# Designing a nanobody against a FaeA/PapI family regulator

The target is a FaeA/PapI family transcriptional regulator from Escherichia.

Target sequence: MKKNHSLIVRFLIAKKNIGVDNVSTREIADSIELTIYQARQQLEYLCQYGVVERISTERGRPTMWRIPC

Starting nanobody, numbered sequentially along the chain: QVQLVESGGGLVQAGGSLRLSCAASRRLSSFLLVAWFRQAPGKEREFVAKILWWSDHTTYGDSVKGRFTISRDNAEYLVYLQMDSLKPEDTAVYYCAALDSDSSPPYGGDDYYWGQGTQVTVSS

The predicted pose of the binder on its target:
Amino acid sequence: MKKNHSLIVRFLIAKKNIGVDNVSTREIADSIELTIYQARQQLEYLCQYGVVERISTERGRPTMWRIPC
Amino acid sequence: QVQLVESGGGLVQAGGSLRLSCAASRRLSSFLLVAWFRQAPGKEREFVAKILWWSDHTTYGDSVKGRFTISRDNAEYLVYLQMDSLKPEDTAVYYCAALDSDSSPPYGGDDYYWGQGTQVTVSS
């Protein structure tokens, strides 16, 4: 469970480096072969500690995540 | 197992400067973040500063913003807290804390590993 925290952070940094700041839970889950549920749990943990930020989205849109600016 | 040791504390007059160091038993790239907290007698522990290892993003508590700077060394074993324009209100024990990517401490509560602390005393 915890070993995936580094993978999530590295993936988000790689995306930021190519100009993609906001990444959906689904794309994160797919990239590191987690279920949506597993990815959401780990992203919420990382968000609790300020390692990633949750981006508020409009109704009906997927939750997005980014590295803090 | 993660061990953190703070150093650099001491007595300084108001307006002075100190630099604290946090030495980690593992390379800092194994952590998600390193942070400084402080606790004055009779007060709750207060967030001071943090650095996210992988993004190099820094965050500061409102009471120290503009006066304190968190940074890291090239060898990846030390995190620094440069403290300038010190005030008597900055008097506290300063603690280094780290969020490990792979493990949690056995204490319960938060997932930070904590150092033993270093005393900073700012005289008027």

All structures and binding outcomes here are computed predictions, not laboratory measurements.

## Around target Y49 and S6

Does L33A make the nanobody less effective at binding the target? Yes, it is predicted to be less effective, so the starting design remains our baseline, the best design so far. In CDR1, binder L33 rests against target Y49, while alanine makes no lasting contact. Its methyl group is probably too short to reach the ring.

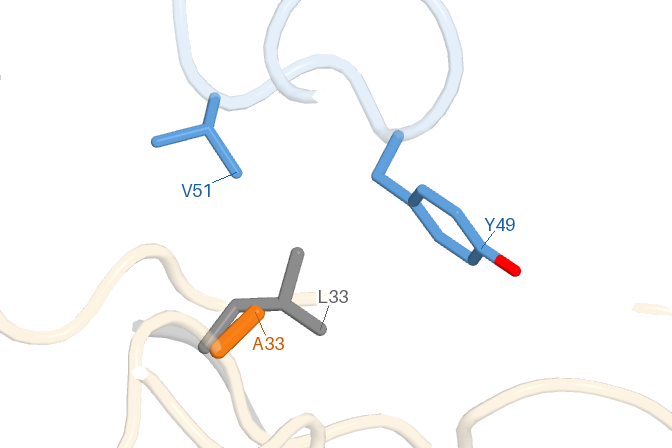
L33A near target Y49 and V51, with the old side chain gray, the new one orange and target residues blue. Throughout, dashed lines are the polar contacts of just the one model drawn; some don't hold up in repeat predictions, and the text doesn't count them.

What should we expect from S101A in CDR3? Probably unchanged binding, and the baseline stays. Serine's hydrogen bond to target S6 disappears, but alanine bonds through its backbone to target H5. The hydroxyl therefore seems dispensable.

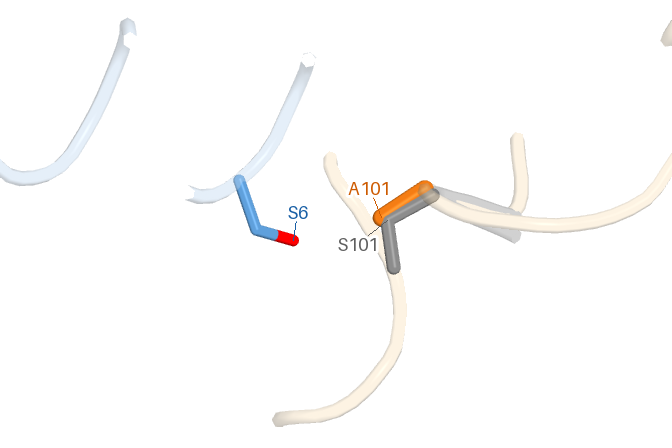
S101A beside target S6.

## The target's first helix and N-terminus

Say we introduce W53I and W54Y into CDR2: gain, loss or no real change? A predicted gain, and both enter the baseline. Binder position 53 has no stable contact before or after. Binder W54 lies against target V9, R10 and I13; tyrosine keeps V9 and I13 and adds a hydrogen bond to target S6. A ring with a hydroxyl may suit this partly polar helix face, though the step cannot separate the two mutations.

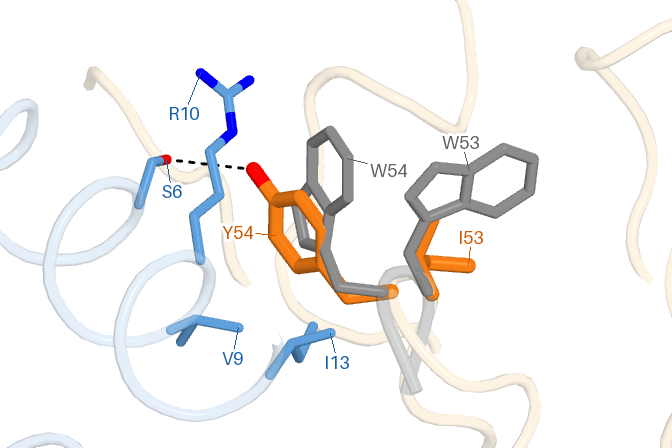
W53I and W54Y with target S6, V9, R10 and I13.

Is the Y54K variant worse at binding than the baseline? Yes, it is modelled as worse, so tyrosine stays. Lysine still touches target V9 but loses I13 and the bond to S6. A flexible, charged chain probably covers this patch less well than a ring, and nearby target R10 may repel it.

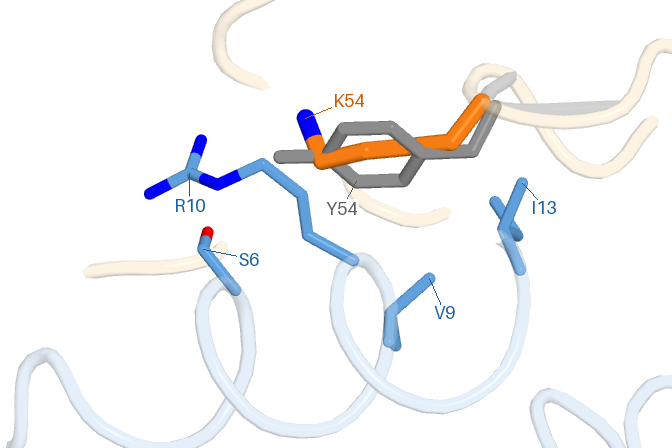
Y54K with target S6, V9, R10 and I13.

Does S103G in CDR3 make the binder stickier? Yes, it is predicted to, and glycine is carried forward. The serine only grazes target K2 and the glycine has no persistent partner, so local contacts do not explain the gain. Elsewhere, binder L32 and S101 pick up target H5, while binder L33 loses target Y49 and binder Y54 loses target I13 and its bond to S6. Glycine may let the loop settle differently.

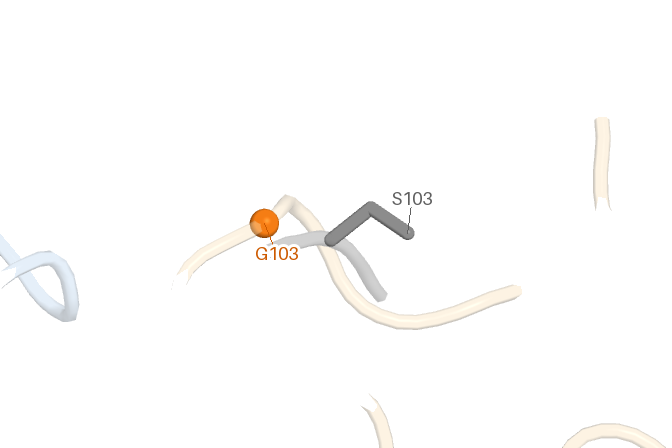
S103G, with no target residue near enough to draw.

## The patch around target Y45, Y49 and V51

How would you rate S101N with D111A: helpful, harmful or neutral? Harmful to predicted binding, so neither is kept. In CDR3, asparagine retains the backbone bond to target H5 and adds contact with S6. Alanine at 111 preserves packing against target Y45 and Y49 but loses aspartate's hydrogen bond to Y45. Either that loss or the extra bulk at binder position 101 could be responsible.

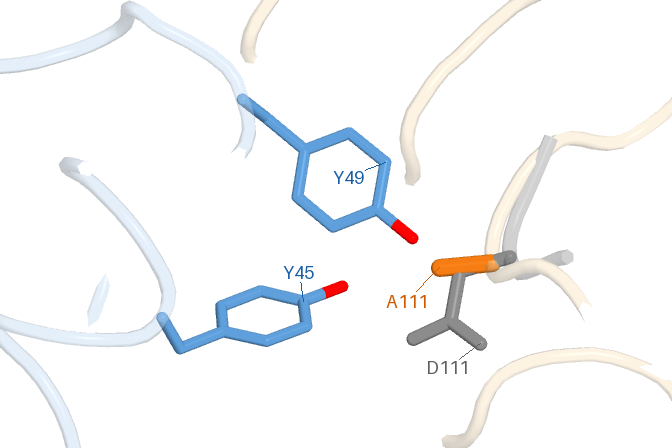
D111A beside target Y45 and Y49.

Do L52M and D110N together make the binder less effective? Yes, far less in the prediction, and both are dropped. In CDR2, binder L52 touches target V51 and P68, whereas methionine holds only V51. Binder position 110 in CDR3 just brushes target Y49 either way. Branched leucine may fit the hydrophobic patch better, but removing aspartate's charge could also matter.

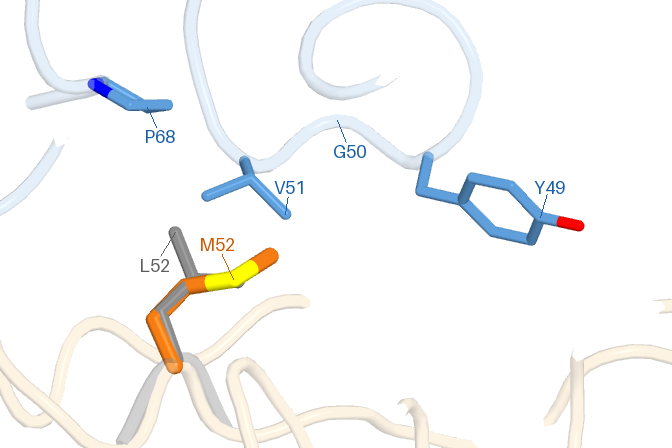
L52M among target Y49, G50, V51 and P68.

## Along target K3 to I13

What is the expected outcome of S55T with S104G? Probably improved binding, and the pair joins the baseline. In CDR2, binder S55 only skims target I13 and I67, while threonine, with its extra methyl, settles against I13. In CDR3, binder position 104 goes from no lasting contact to a backbone hydrogen bond with target K3, perhaps because glycine permits a closer turn. Binder L33 also regains target Y49, and binder L99 reaches target Y45. Either mutation, or both, may supply the gain.

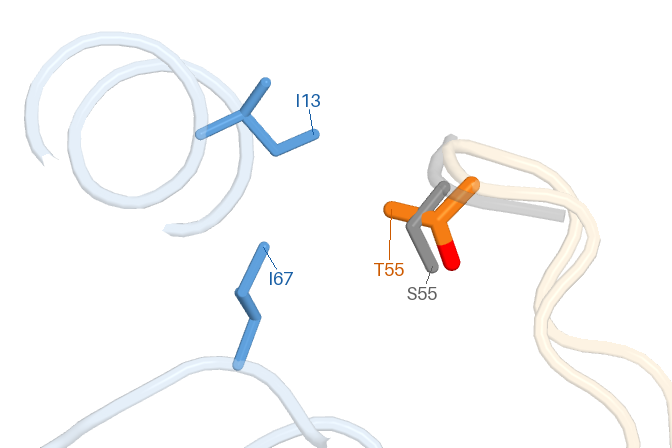
S55T near target I13 and I67.

Suppose we put S101A into this baseline: gain, loss or no real change? No real change is predicted, and serine stays. Both residues make the same backbone bond to target H5, an interaction that needs no side-chain hydroxyl.

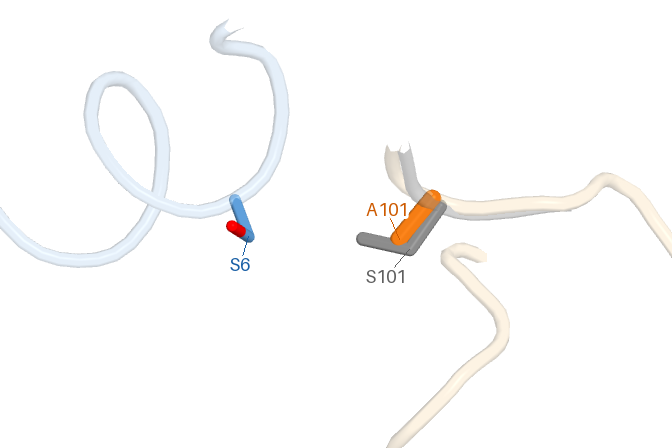
S101A next to target S6.

Does the S101Q variant bind worse than the baseline? Yes, its computed binding is worse, and it is set aside. Glutamine keeps the backbone bond to target H5 and adds contact with S6. However, binder D102 loses its bond to the H5 backbone, and binder L32 and L99 lose target V51 and Y45, respectively. Accommodating the longer chain may disturb the surrounding interface.

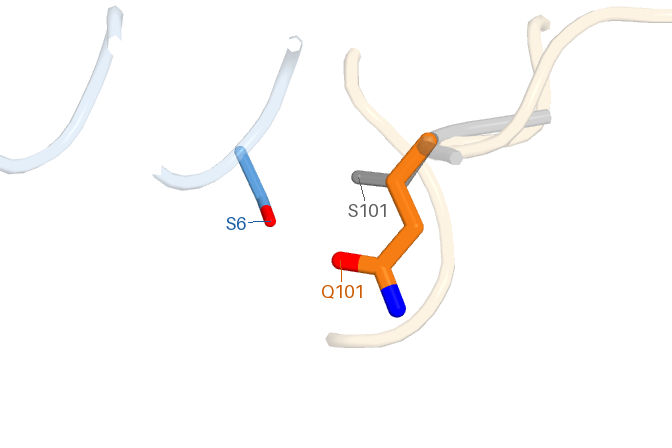
S101Q next to target S6.

Does S101P make the nanobody stickier? No, it is predicted to be far less sticky, and the baseline holds. The backbone bond to target H5 survives, but binder L32 parts from target H5 and V51, and binder L99 from target Y45. Proline's ring restricts the backbone, which may force an unsuitable shape on CDR3.

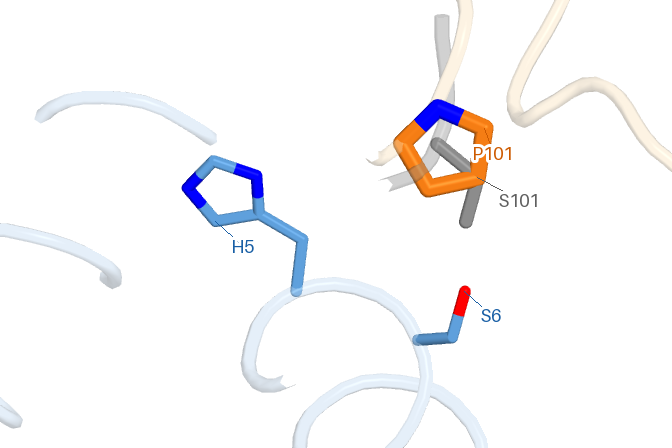
S101P with target H5 and S6.

## Target H5 and the surrounding surface

Would you call Y107F helpful, harmful or neutral? Harmful to modelled binding, so tyrosine remains. In CDR3, binder Y107 nestles among target M1, K3, H5, Q41, Q42 and Y45 and hydrogen bonds to H5. Phenylalanine lacks only the hydroxyl, yet maintains none of these contacts. The hydrogen bond plausibly holds the ring in place.

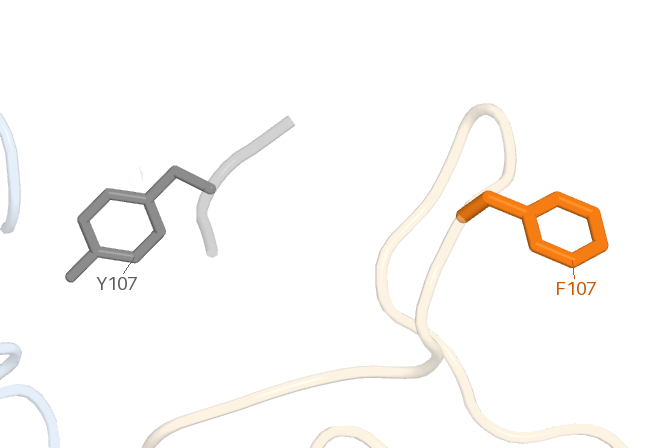
Y107F, with the old binder laid onto the new pose and no target residue near enough to draw.

Does combining L32Y with Y107F make binding less effective? Yes, the predicted loss is large, and the pair is discarded. In CDR1, binder L32 touches target H5, L46 and V51. Tyrosine trades L46 for target V9 and bonds to the backbone of target S6, while binder F107 again loses its partners and the nanobody shifts. Since Y107F alone costs less, the bulkier residue at 32 probably adds to the damage.

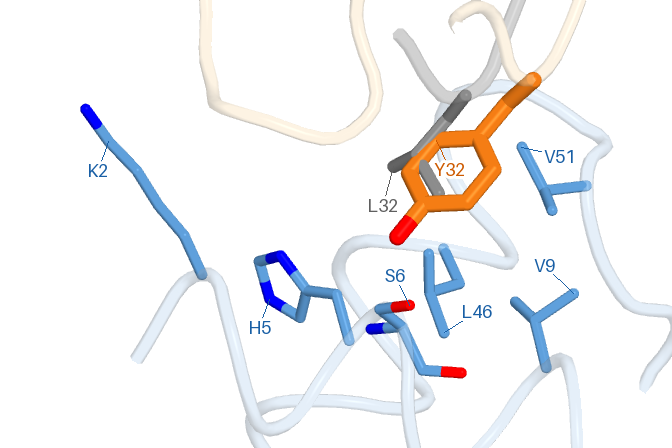
L32Y among target H5, S6, V9, L46 and V51.

What binding outcome should we expect from L52R with D102W? Probably greatly diminished binding, leaving the baseline as it is. Binder L52 normally covers target V51 and P68, and binder D102 in CDR3 hydrogen bonds to target S6 and the backbone of H5 and S6. The variant cannot be placed reliably, so its contacts are unknown. Charge on a hydrophobic patch and the loss of aspartate's bonds are both plausible causes.

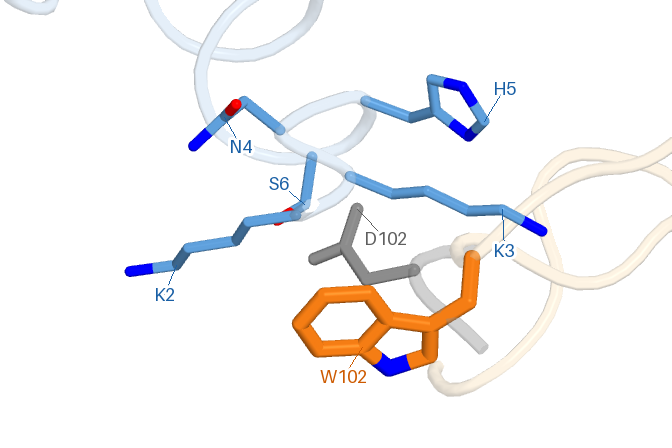
D102W laid onto the earlier design's pose, with target K2, K3, N4, H5 and S6.

Say we build in L32Y and D102Y: gain, loss or no real change? A large predicted loss, and neither is adopted. No trustworthy arrangement of the complex emerges. Tyrosine may crowd the space binder L32 fills beside target H5, L46 and V51. At binder position 102, it also removes a small, negative side chain of the kind that suits the start of a helix.

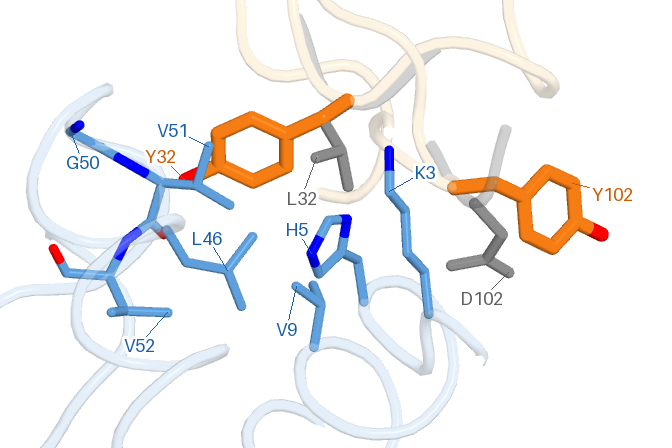
L32Y and D102Y laid onto the earlier design's pose, near target K3, H5, V9, L46 and V51.

Is a variant with L32Q and D110Y worse than the baseline? Yes, it is computed to bind far worse and is not retained. Glutamine keeps target V51 but loses H5 and L46, binder position 110 gives up its faint contact with target Y49, and the nanobody moves. A polar amide may suit leucine's largely hydrophobic site poorly, although this step does not isolate it.

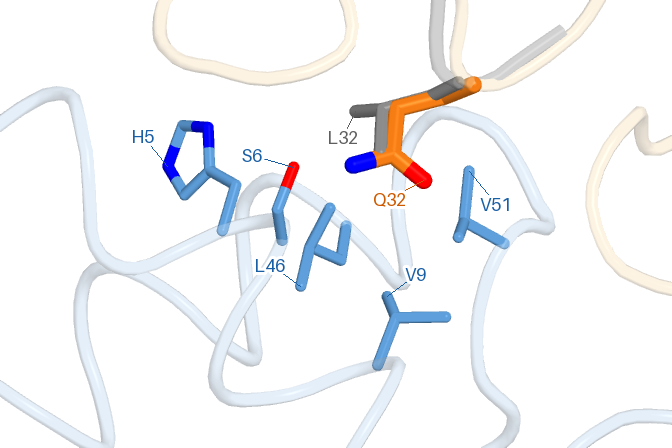
L32Q among target H5, S6, V9, L46 and V51.

Does Y107M make this binder stickier? No, it is expected to be less sticky, so the baseline stands. Methionine holds none of tyrosine's contacts with the target's N-terminus or Q41, Q42 and Y45, and binder P105 loses its backbone bond to target K3. As with phenylalanine, hydrophobic character alone appears insufficient.

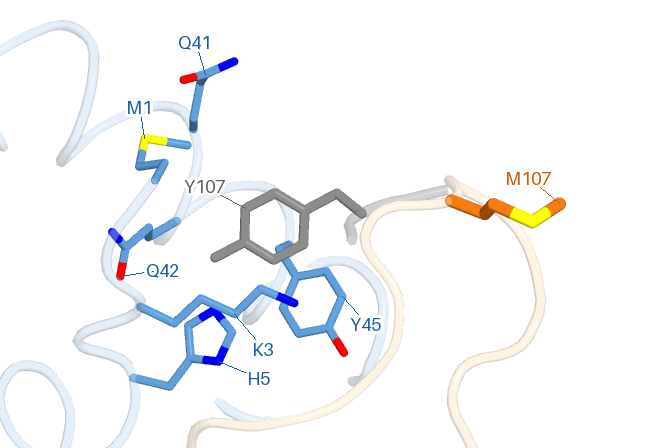
Y107M with target M1, K3, H5, Q41, Q42 and Y45.

Does L33F with G104F help, hurt or make no difference? It hurts predicted binding greatly and is left out. Binder F33 keeps target Y49 and adds V51, but binder F104 merely brushes target K3, where glycine makes a backbone bond. Binder D111 also loses its backbone bond to target Y49. Either new ring could be disturbing the fit.

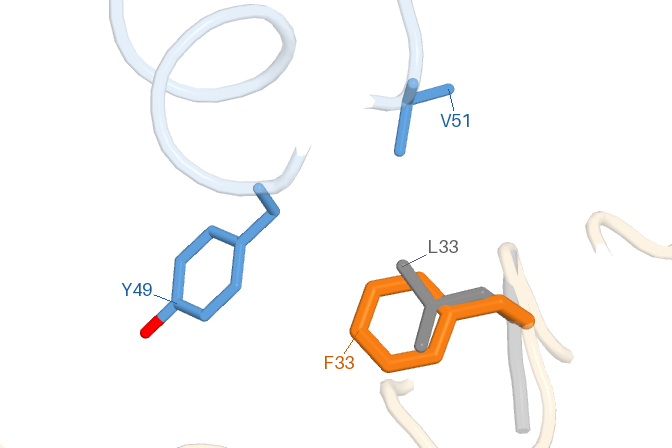
L33F beside target Y49 and V51.

## The whole interface

The best design carries W53I, W54Y, S55T, S103G and S104G, and is predicted to bind far better than the starting nanobody.

Final sequence: QVQLVESGGGLVQAGGSLRLSCAASRRLSSFLLVAWFRQAPGKEREFVAKILIYTDHTTYGDSVKGRFTISRDNAEYLVYLQMDSLKPEDTAVYYCAALDSDGGPPYGGDDYYWGQGTQVTVSS

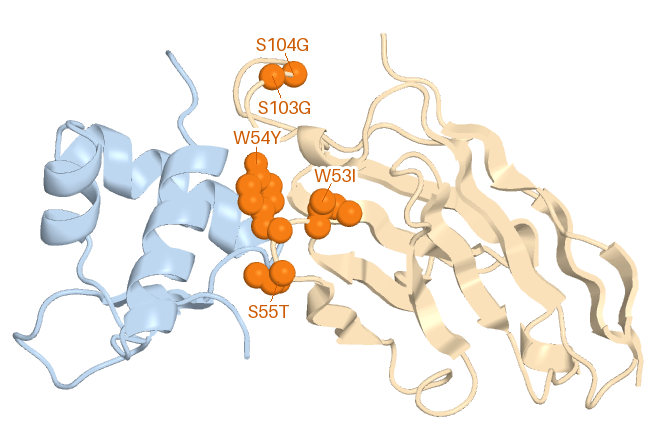
The final complex, with the target pale blue, the binder pale orange and side chains that differ from the start as orange spheres.

The predictions favor leucines at binder positions 32, 33 and 52, covering target H5, L46, Y49, V51 and P68. Along the target's first helix, they favor tyrosine at binder position 54 and threonine at 55. Binder K50, L99, D111 and Y112 gather around target Y45 and Y49, and binder H57 meets target P68 and C69, though none of these is tested alone.

In CDR3, the predictions favor serine or alanine at 101, aspartate at 102 to bond with the start of the helix, glycines at 103 and 104 to bring the backbone against target K3, and a tyrosine with its hydroxyl at 107. They argue against alanine at binder position 33, lysine at 54, glutamine or proline at 101, and purely hydrophobic replacements at 107. On the less certain evidence of paired mutations, they also discourage replacing binder L32 or L52, or putting large rings at 33, 102 or 104.